# Nanobody mutations against an actinomycete carrier domain-containing protein

The target was a carrier domain-containing protein from Actinomycetes.

Target sequence: MSGIVTVVTEAFTRVVGEPPNRGAETTPEDVGSWGSLAHVQLVFEIERVLGIRMAESVLTNRTTVGALIEAAQAAQRAA

Starting nanobody, numbered sequentially along the chain: QVQLQESGGGLVQAGGSLRLSCAGSGRTSSILIVAWFRQAPGKEREFVSSILWSDGYTVYRDSVKGRFTIARDNAANAVYLQMNSLKPEDTAVYYCAALLYDSVDFYWGQGTQVTVSS

In silico complex, binder last:
């Protein structure tokens, strides 16, 4: 069973089209293909794989890969 | 810990080919992703290609698609990057990097110089 970090990292690579090059600090400025559409697709893929529902604010808060990991961790604890 | 060592760099004329190898040692059973990055003088390190360990899914930066091929060699515990139709703009230090599962940070090799002359 893959942990949340692994799920986010794999989903990021598949959906955004390259791995998070600065780890948890990776931002859309670091990875130009991480646009708004890719972000929504990424959130839904994480939710699908983990069987969770993240906070709605995550869809509009495209900040860092670390923030996605934290949001997924928080959603998993609430489940 | 995983340690990575690149090899295969060198000087080649435009249109030529090189094959880079990345040999891993240590905790290689935990590898999730192996990627190649490159850095030209005065530029930031940029993504070139990656391979997911689970199913072999590959990704390439657009400018190298059709010219470069990343492949895993499980018998040799290695990843290689076959670079064909090389151009002067491919000149850079090429780095192998690994992401382990449940880690957000890459482990980096030391780099190997690729120089493409016109």
């Amino acid at each position: 069973m893959s942990g949340i970090v692994t799920v986010v990292t794999e989903a990021f690579t598949r959906v955004v089209g390259e791995p998070p090059n600065r780890g948890a600090e990776t931002t859309p400025e670091d990875v130009g293909s991480w646009g708004s559409l890719a972000h929504v697709q990424l959130v839904f893929e994480i939710e699908r794989v983990l069987g969770i529902r993240m906070a709605e604010s995550v869809l509009t808060n495209r900040t860092t890969v670390g923030a996605l990991i934290e949001a997924a961790q928080a959603a998993q604890r609430a489940a | 810990q995983v340690q990575l060592q690149e090899s295969g760099g060198g000087l080649v004329q435009a249109g030529g080919s090189l094959r880079l190898s990345c040999a891993g040692s240590g905790r290689t059973s935990s590898i999730l992703i192996v990627a190649w990055f490159r850095q030209a003088p005065g530029k930031e390190r940029e993504f070139v290609s990656s391979i997911l360990w689970s199913d072999g899914y590959t990704v390439y930066r657009d400018s190298v698609k059709g010219r470069f091929t990343i492949a895993r060699d499980n018998a040799a515990n290695a990843v290689y990057l076959q670079m064909n139709s090389l151009k002067p703009e491919d000149t850079a230090v090429y780095y192998c990097a690994a992401l382990l599962y449940d880690s957000v940070d890459f482990y980096w090799g030391q780099g190997t110089q690729v120089t493409v002359s016109s």

All structures and outcomes were computed rather than measured, with effects on binding inferred from predicted complexes and their interface scores.

## Design 1

The binder mutations p.Ile33Phe, p.Tyr57Glu and p.Ser103Arg were far inferior to the starting design by the score. Ile33 in CDR1 and Tyr57 in CDR2 had rested against the target's helical Thr13 and Arg14, respectively, while Ser103 in CDR3 had grazed Val5 and Thr9. No reliable pose emerged, and no single mutation could be blamed.

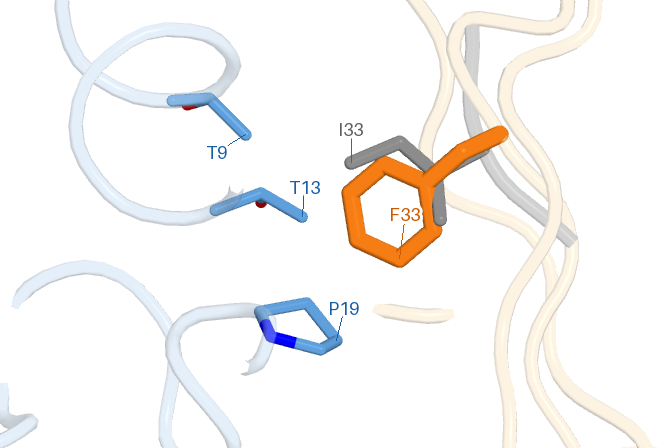
Close-up of p.Ile33Phe (old side chain gray, new orange) with target Thr9, Thr13 and Pro19 (blue). Only one of the repeated predictions is pictured each time, with dashes for its possible hydrogen bonds; only those that persist from model to model count as bonds in the text.

## Design 2

Combining p.Val59Tyr and p.Asp102Asn gave a superior score, and this became the working design. In CDR2, Val59 had reached only target Gly17, whereas the larger Tyr59 also covered Thr13 and Arg14. In CDR3, Asn102 kept the hydrogen bonds to target Thr6 but lost the one to the Gly3 backbone. Binder Tyr57 left Arg14. The tyrosine's broader packing plausibly helped, though it was not tested alone.

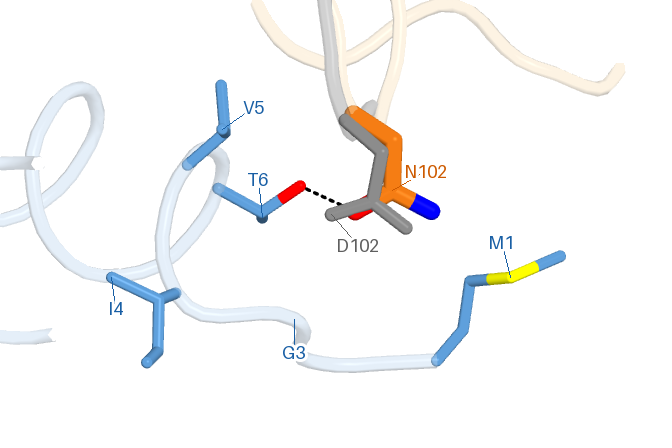
Close-up of p.Asp102Asn with target Gly3, Val5 and Thr6.

## Design 3

On its own, p.Asp55Leu was far inferior to the working design. Asp55 in CDR2 had formed a salt bridge with target Arg14, which an uncharged leucine cannot do. The complex could no longer be placed with confidence, suggesting that a hydrophobic side chain suited this polar spot poorly.

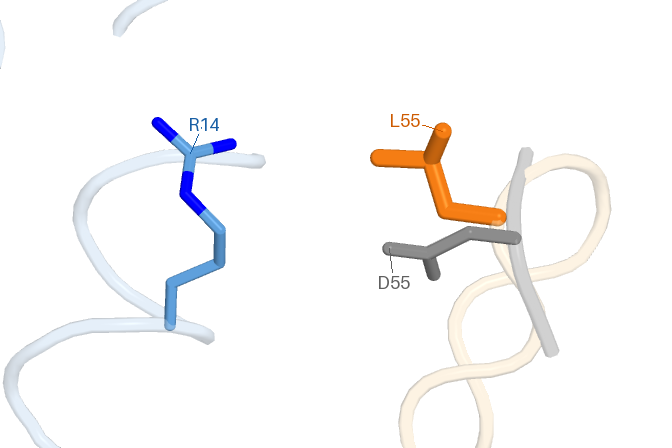
Close-up of p.Asp55Leu with target Arg14.

## Design 4

The score for p.Asp55Glu, p.Tyr59Phe and p.Tyr101Phe together was far inferior. Both phenylalanines preserved the tyrosines' packing, Phe59 on target Thr13, Arg14 and Gly17, and Phe101 on Thr6. Glu55 kept its charge, but the longer side chain found no stable partner. Binder Leu52 also lost Arg14, while Leu32 gained Glu10. Weaker engagement of Arg14 may have contributed.

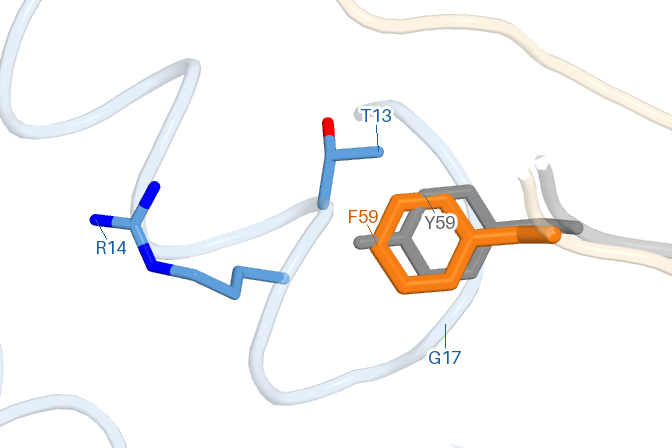
Close-up of p.Tyr59Phe with target Thr13, Arg14 and Gly17.

## Design 5

Pairing p.Asp55Glu with p.Asn102Ser proved far inferior by the score. The original residues had supplied the salt bridge to target Arg14 and hydrogen bonds to Thr6, and the variant had no dependable pose. Glu55 was shared with the previous design, which cast suspicion on it without isolating it.

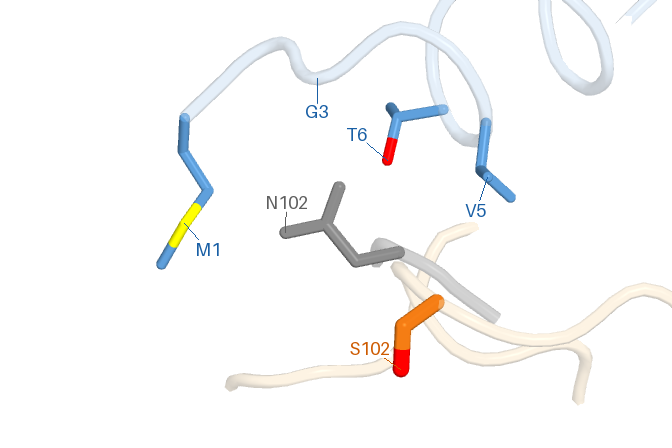
Close-up of p.Asn102Ser with target Gly3, Val5 and Thr6.

## Design 6

With p.Tyr59Arg and p.Tyr101Gln, the design scored as far inferior. Flexible polar chains replaced rings that had lain against target Thr13, Arg14 and Gly17 and against Thr6, respectively, and the pose became uncertain. Lost aromatic packing, or repulsion between binder Arg59 and target Arg14, could have been responsible.

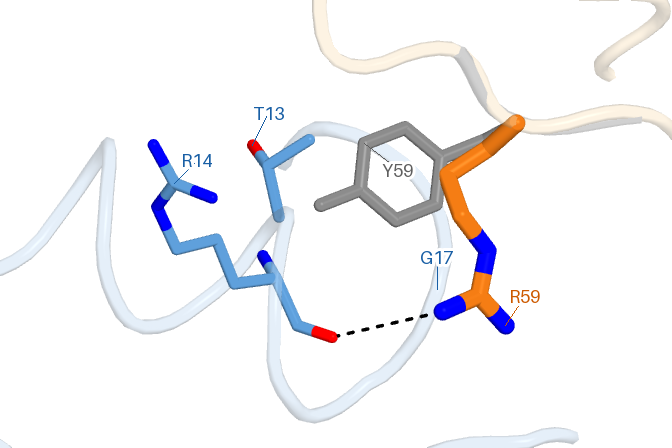
Close-up of p.Tyr59Arg with target Thr13, Arg14 and Gly17.

## Design 7

The single mutation p.Leu99Glu gave a far inferior score. Leu99 in CDR3 had leaned on Pro20 in the target's loop. With glutamate there, no convincing complex was predicted, perhaps because a charge is costly to bury against a nonpolar proline ring.

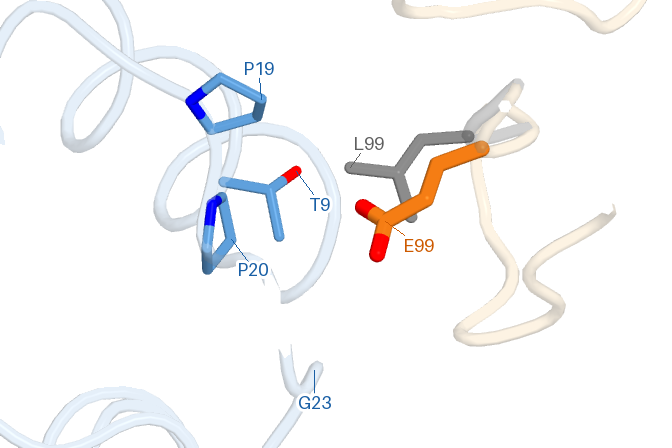
Close-up of p.Leu99Glu with target Thr9, Pro19, Pro20 and Gly23.

## Design 8

Together, p.Leu52Thr, p.Asn102Gly and p.Ser103Gly were superior by the score and were carried forward. Leu52 in CDR2 had packed against target Glu10, Thr13 and Arg14, but Thr52 only brushed the first two. Gly102 retained just the backbone hydrogen bond to Thr6, and Gly103 stayed marginally near Val5 and Thr9. Binder Leu32 gained Glu10, and the Asp55 salt bridge disappeared, so that bridge was not indispensable.

These mostly reduced contacts did not explain the gain. Smaller residues may have let the loops settle more comfortably against the helix.

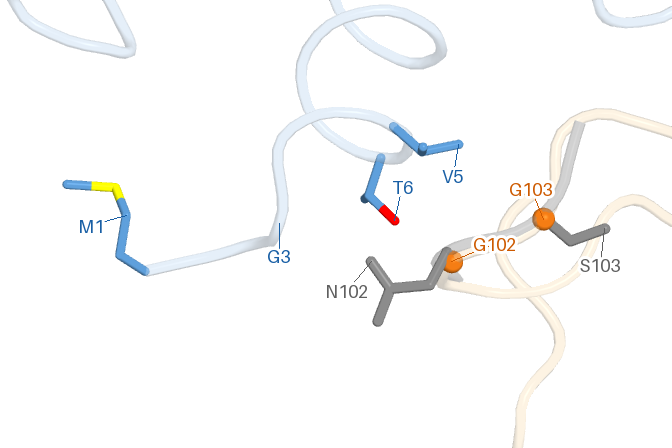
Close-up of p.Asn102Gly and p.Ser103Gly with target Gly3, Val5 and Thr6.

## Design 9

The combination of p.Ile33Thr, p.Tyr59Ala and p.Gly103Glu was inferior to the new working design. Thr33 lost the isoleucine's contact with target Pro19, Ala59 kept only a faint touch on Gly17, and Glu103 remained as peripheral as glycine. Binder Asp55 and Tyr57 both regained Arg14, which apparently could not offset the lost packing.

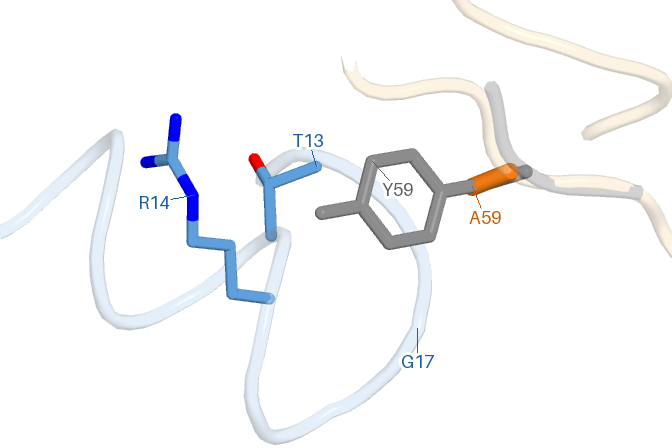
Close-up of p.Tyr59Ala with target Thr13, Arg14 and Gly17.

## Design 10

By the score, p.Gly102Phe was far inferior. Gly102 had hydrogen-bonded to target Thr6 through its backbone, and the variant yielded no trustworthy pose. A large ring may have crowded this close approach to the helix.

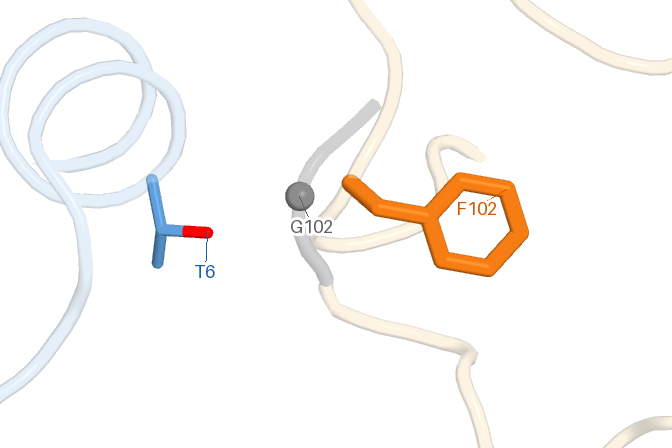
Close-up of p.Gly102Phe with target Thr6.

## Design 11

The CDR2 mutations p.Ser50Pro and p.Thr52Ser produced a far inferior design. Ser50 had sat against target Pro19, and Thr52 had lightly touched Glu10 and Thr13. The pose was unresolved. Proline lacks a backbone NH and could have distorted the strand, although the serine's share was unknown.

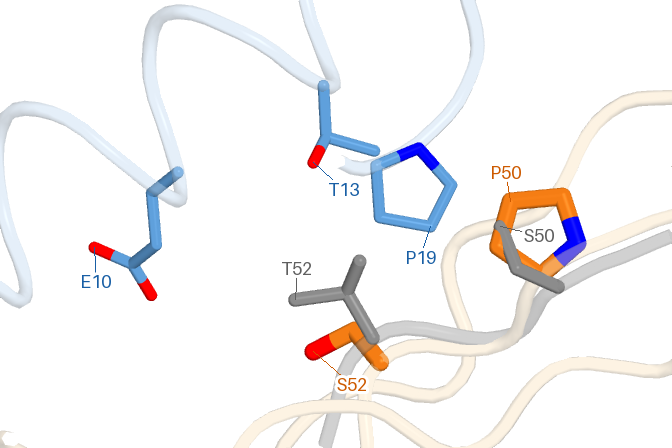
Close-up of p.Ser50Pro and p.Thr52Ser with target Glu10, Thr13 and Pro19.

## Design 12

Introducing p.Tyr59Arg, p.Leu99Asn and p.Asp105Asn left the score about level, and the working design was retained. The nanobody, however, adopted a different pose. Binder position 59 left target Thr13, Arg14 and Gly17 for a salt bridge with Glu47 and packing on Glu56 and Leu59. Position 99 moved from Thr9 to the edge of Phe44, and position 105 from the fringe of Arg22, Gly23 and Ala24 to that of Gln41. The tie therefore gave no evidence that the original site tolerated these mutations.

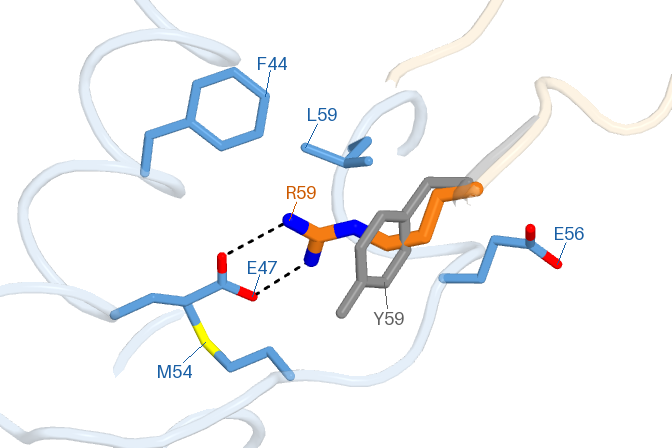
Close-up of p.Tyr59Arg with target Glu47, Glu56 and Leu59.

## Design 13

A far inferior score followed p.Tyr59Leu, p.Gly103Phe and p.Phe106Thr. The mutations removed the ring covering target Thr13, Arg14 and Gly17, added bulk near Val5 and Thr9, and took away the CDR3 ring resting on Pro19. Any of these might have accounted for the absence of a reliable pose.

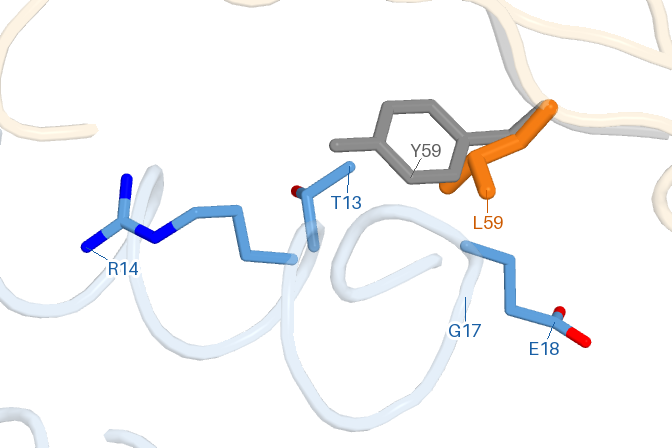
Close-up of p.Tyr59Leu with target Thr13, Arg14, Gly17 and Glu18.

## Design 14

Alone, p.Val104Ser was far inferior by the score. Val104 in CDR3 had nestled against Gly23 and Ala24 in the target's loop. The variant bound differently in the model, with a backbone hydrogen bond between Ser104 and target Gln41. The valine's nonpolar surface probably helped anchor the original pose.

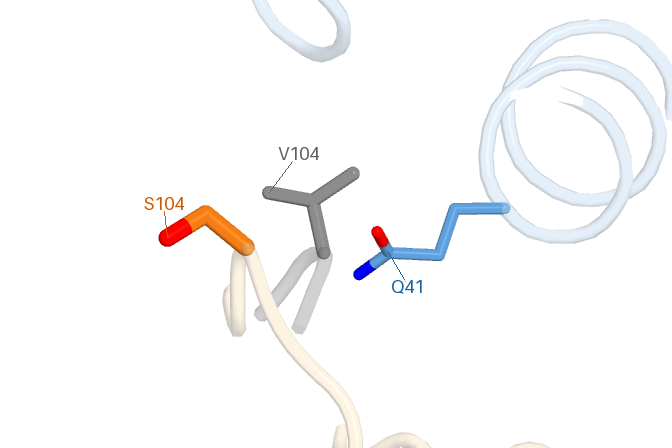
Close-up of p.Val104Ser with target Gln41.

## Design 15

The design carrying p.Ser50Ile, p.Gly102Ile and p.Asp105Ser ranked as far inferior. Branched side chains replaced small residues beside target Pro19 and Thr6, while position 105 had only skimmed Arg22, Gly23 and Ala24. No credible pose remained, consistent with crowding at position 50 or 102.

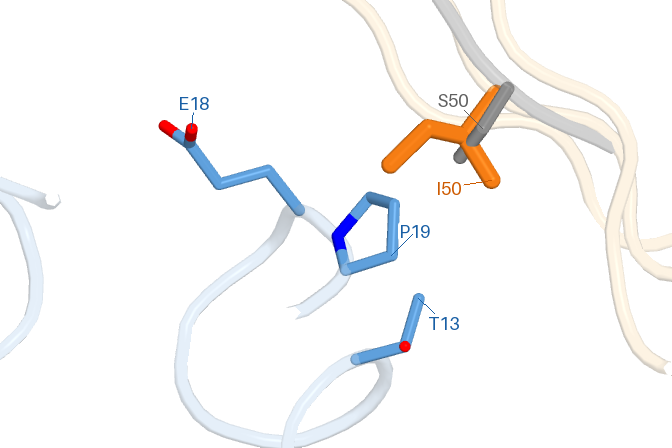
Close-up of p.Ser50Ile with target Thr13, Glu18 and Pro19.

## Design 16

For p.Ser50Phe, p.Tyr59Thr and p.Asp105Leu, the score was far inferior. They added bulk beside target Pro19, shortened the side chain spanning Thr13, Arg14 and Gly17, and removed a peripheral charge near Arg22. The placement was too uncertain to reveal new contacts or separate the effects.

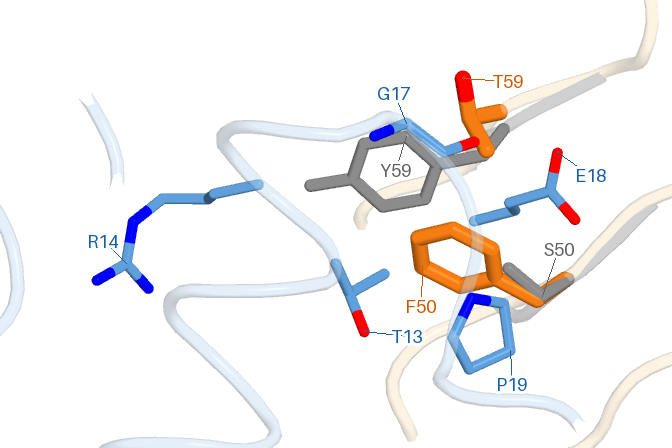
Close-up of p.Tyr59Thr and p.Ser50Phe with target Thr13, Arg14, Gly17 and Pro19.

## Design 17

The mutation p.Gly102Arg was far inferior to the working design. Where glycine's backbone had bonded to target Thr6, arginine left no well-defined complex. Since phenylalanine had done the same, size or backbone geometry seemed a likelier cause than charge.

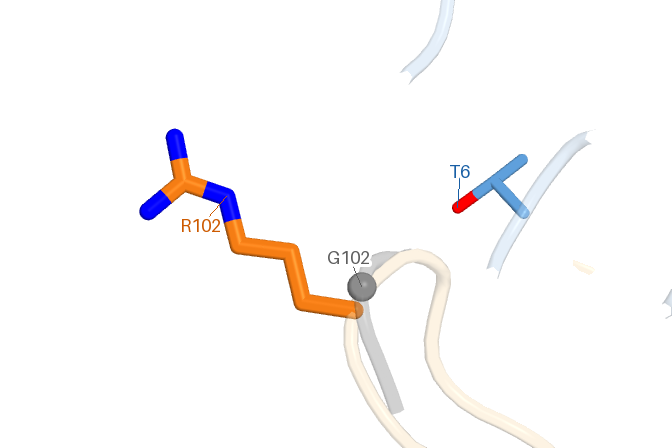
Close-up of p.Gly102Arg with target Thr6.

## Design 18

With p.Leu32His, the score was superior, and the mutation was kept. In CDR1, His32 preserved the leucine's packing on target Thr6 and Glu10 and added a hydrogen bond to Glu10. Binder Thr52 also closed onto Glu10, while Leu99 lost Thr9. A ring able to both pack and donate a hydrogen bond likely suited this acidic part of the helix.

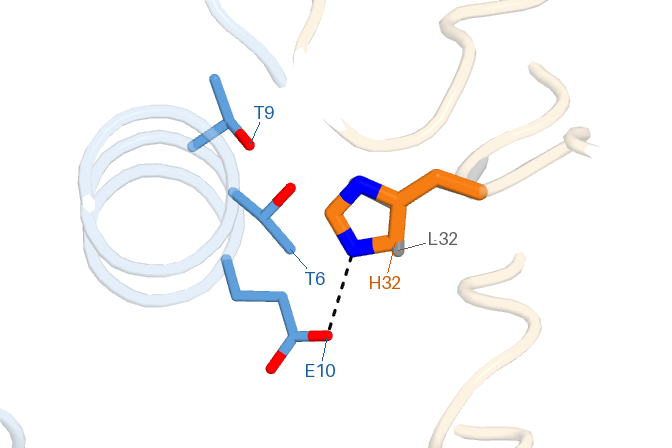
Close-up of p.Leu32His with target Thr6, Thr9 and Glu10.

## The final design and the target's preferences

Design 18 was the best overall, far superior to the start by the score and with a confidently predicted interface. It carried p.Leu32His, p.Leu52Thr, p.Val59Tyr, p.Asp102Gly and p.Ser103Gly.

Final sequence: QVQLQESGGGLVQAGGSLRLSCAGSGRTSSIHIVAWFRQAPGKEREFVSSITWSDGYTYYRDSVKGRFTIARDNAANAVYLQMNSLKPEDTAVYYCAALLYGGVDFYWGQGTQVTVSS

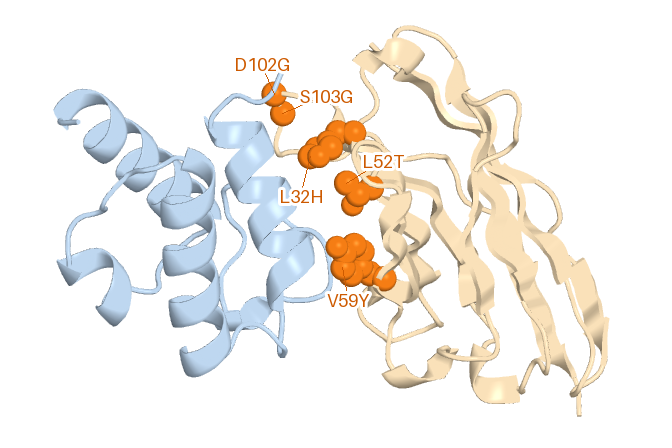
The whole final complex, with the target pale blue, the binder pale orange and side chains that differ from the start as orange spheres.

Along the target's helix, the predictions favored a polar ring at binder position 32, with His32 and Ser54 hydrogen-bonding to Glu10 and Thr52 packing beside them. Target Thr6 was held by Tyr101 and the backbone of a compact Gly102. Tyrosine at position 59 covered Thr13, Arg14 and Gly17, although its benefit was never isolated.

Along the target's loop, the models favored mostly nonpolar packing. Binder Ile33, Phe47, Phe106 and the small Ser50 surrounded Pro19, with Phe47 also meeting Glu18 and Phe37 meeting Asn21. Val104 joined Gly23 and Ala24 to the helical Thr9 and Ile69.

Single mutations argued against large side chains at binder position 102, glutamate at 99, serine at 104 and leucine at 55, even though the salt bridge to Arg14 later proved dispensable. With less certainty, combined mutations also disfavored bulk or proline at position 50, glutamate at 55 and loss of the ring at 59.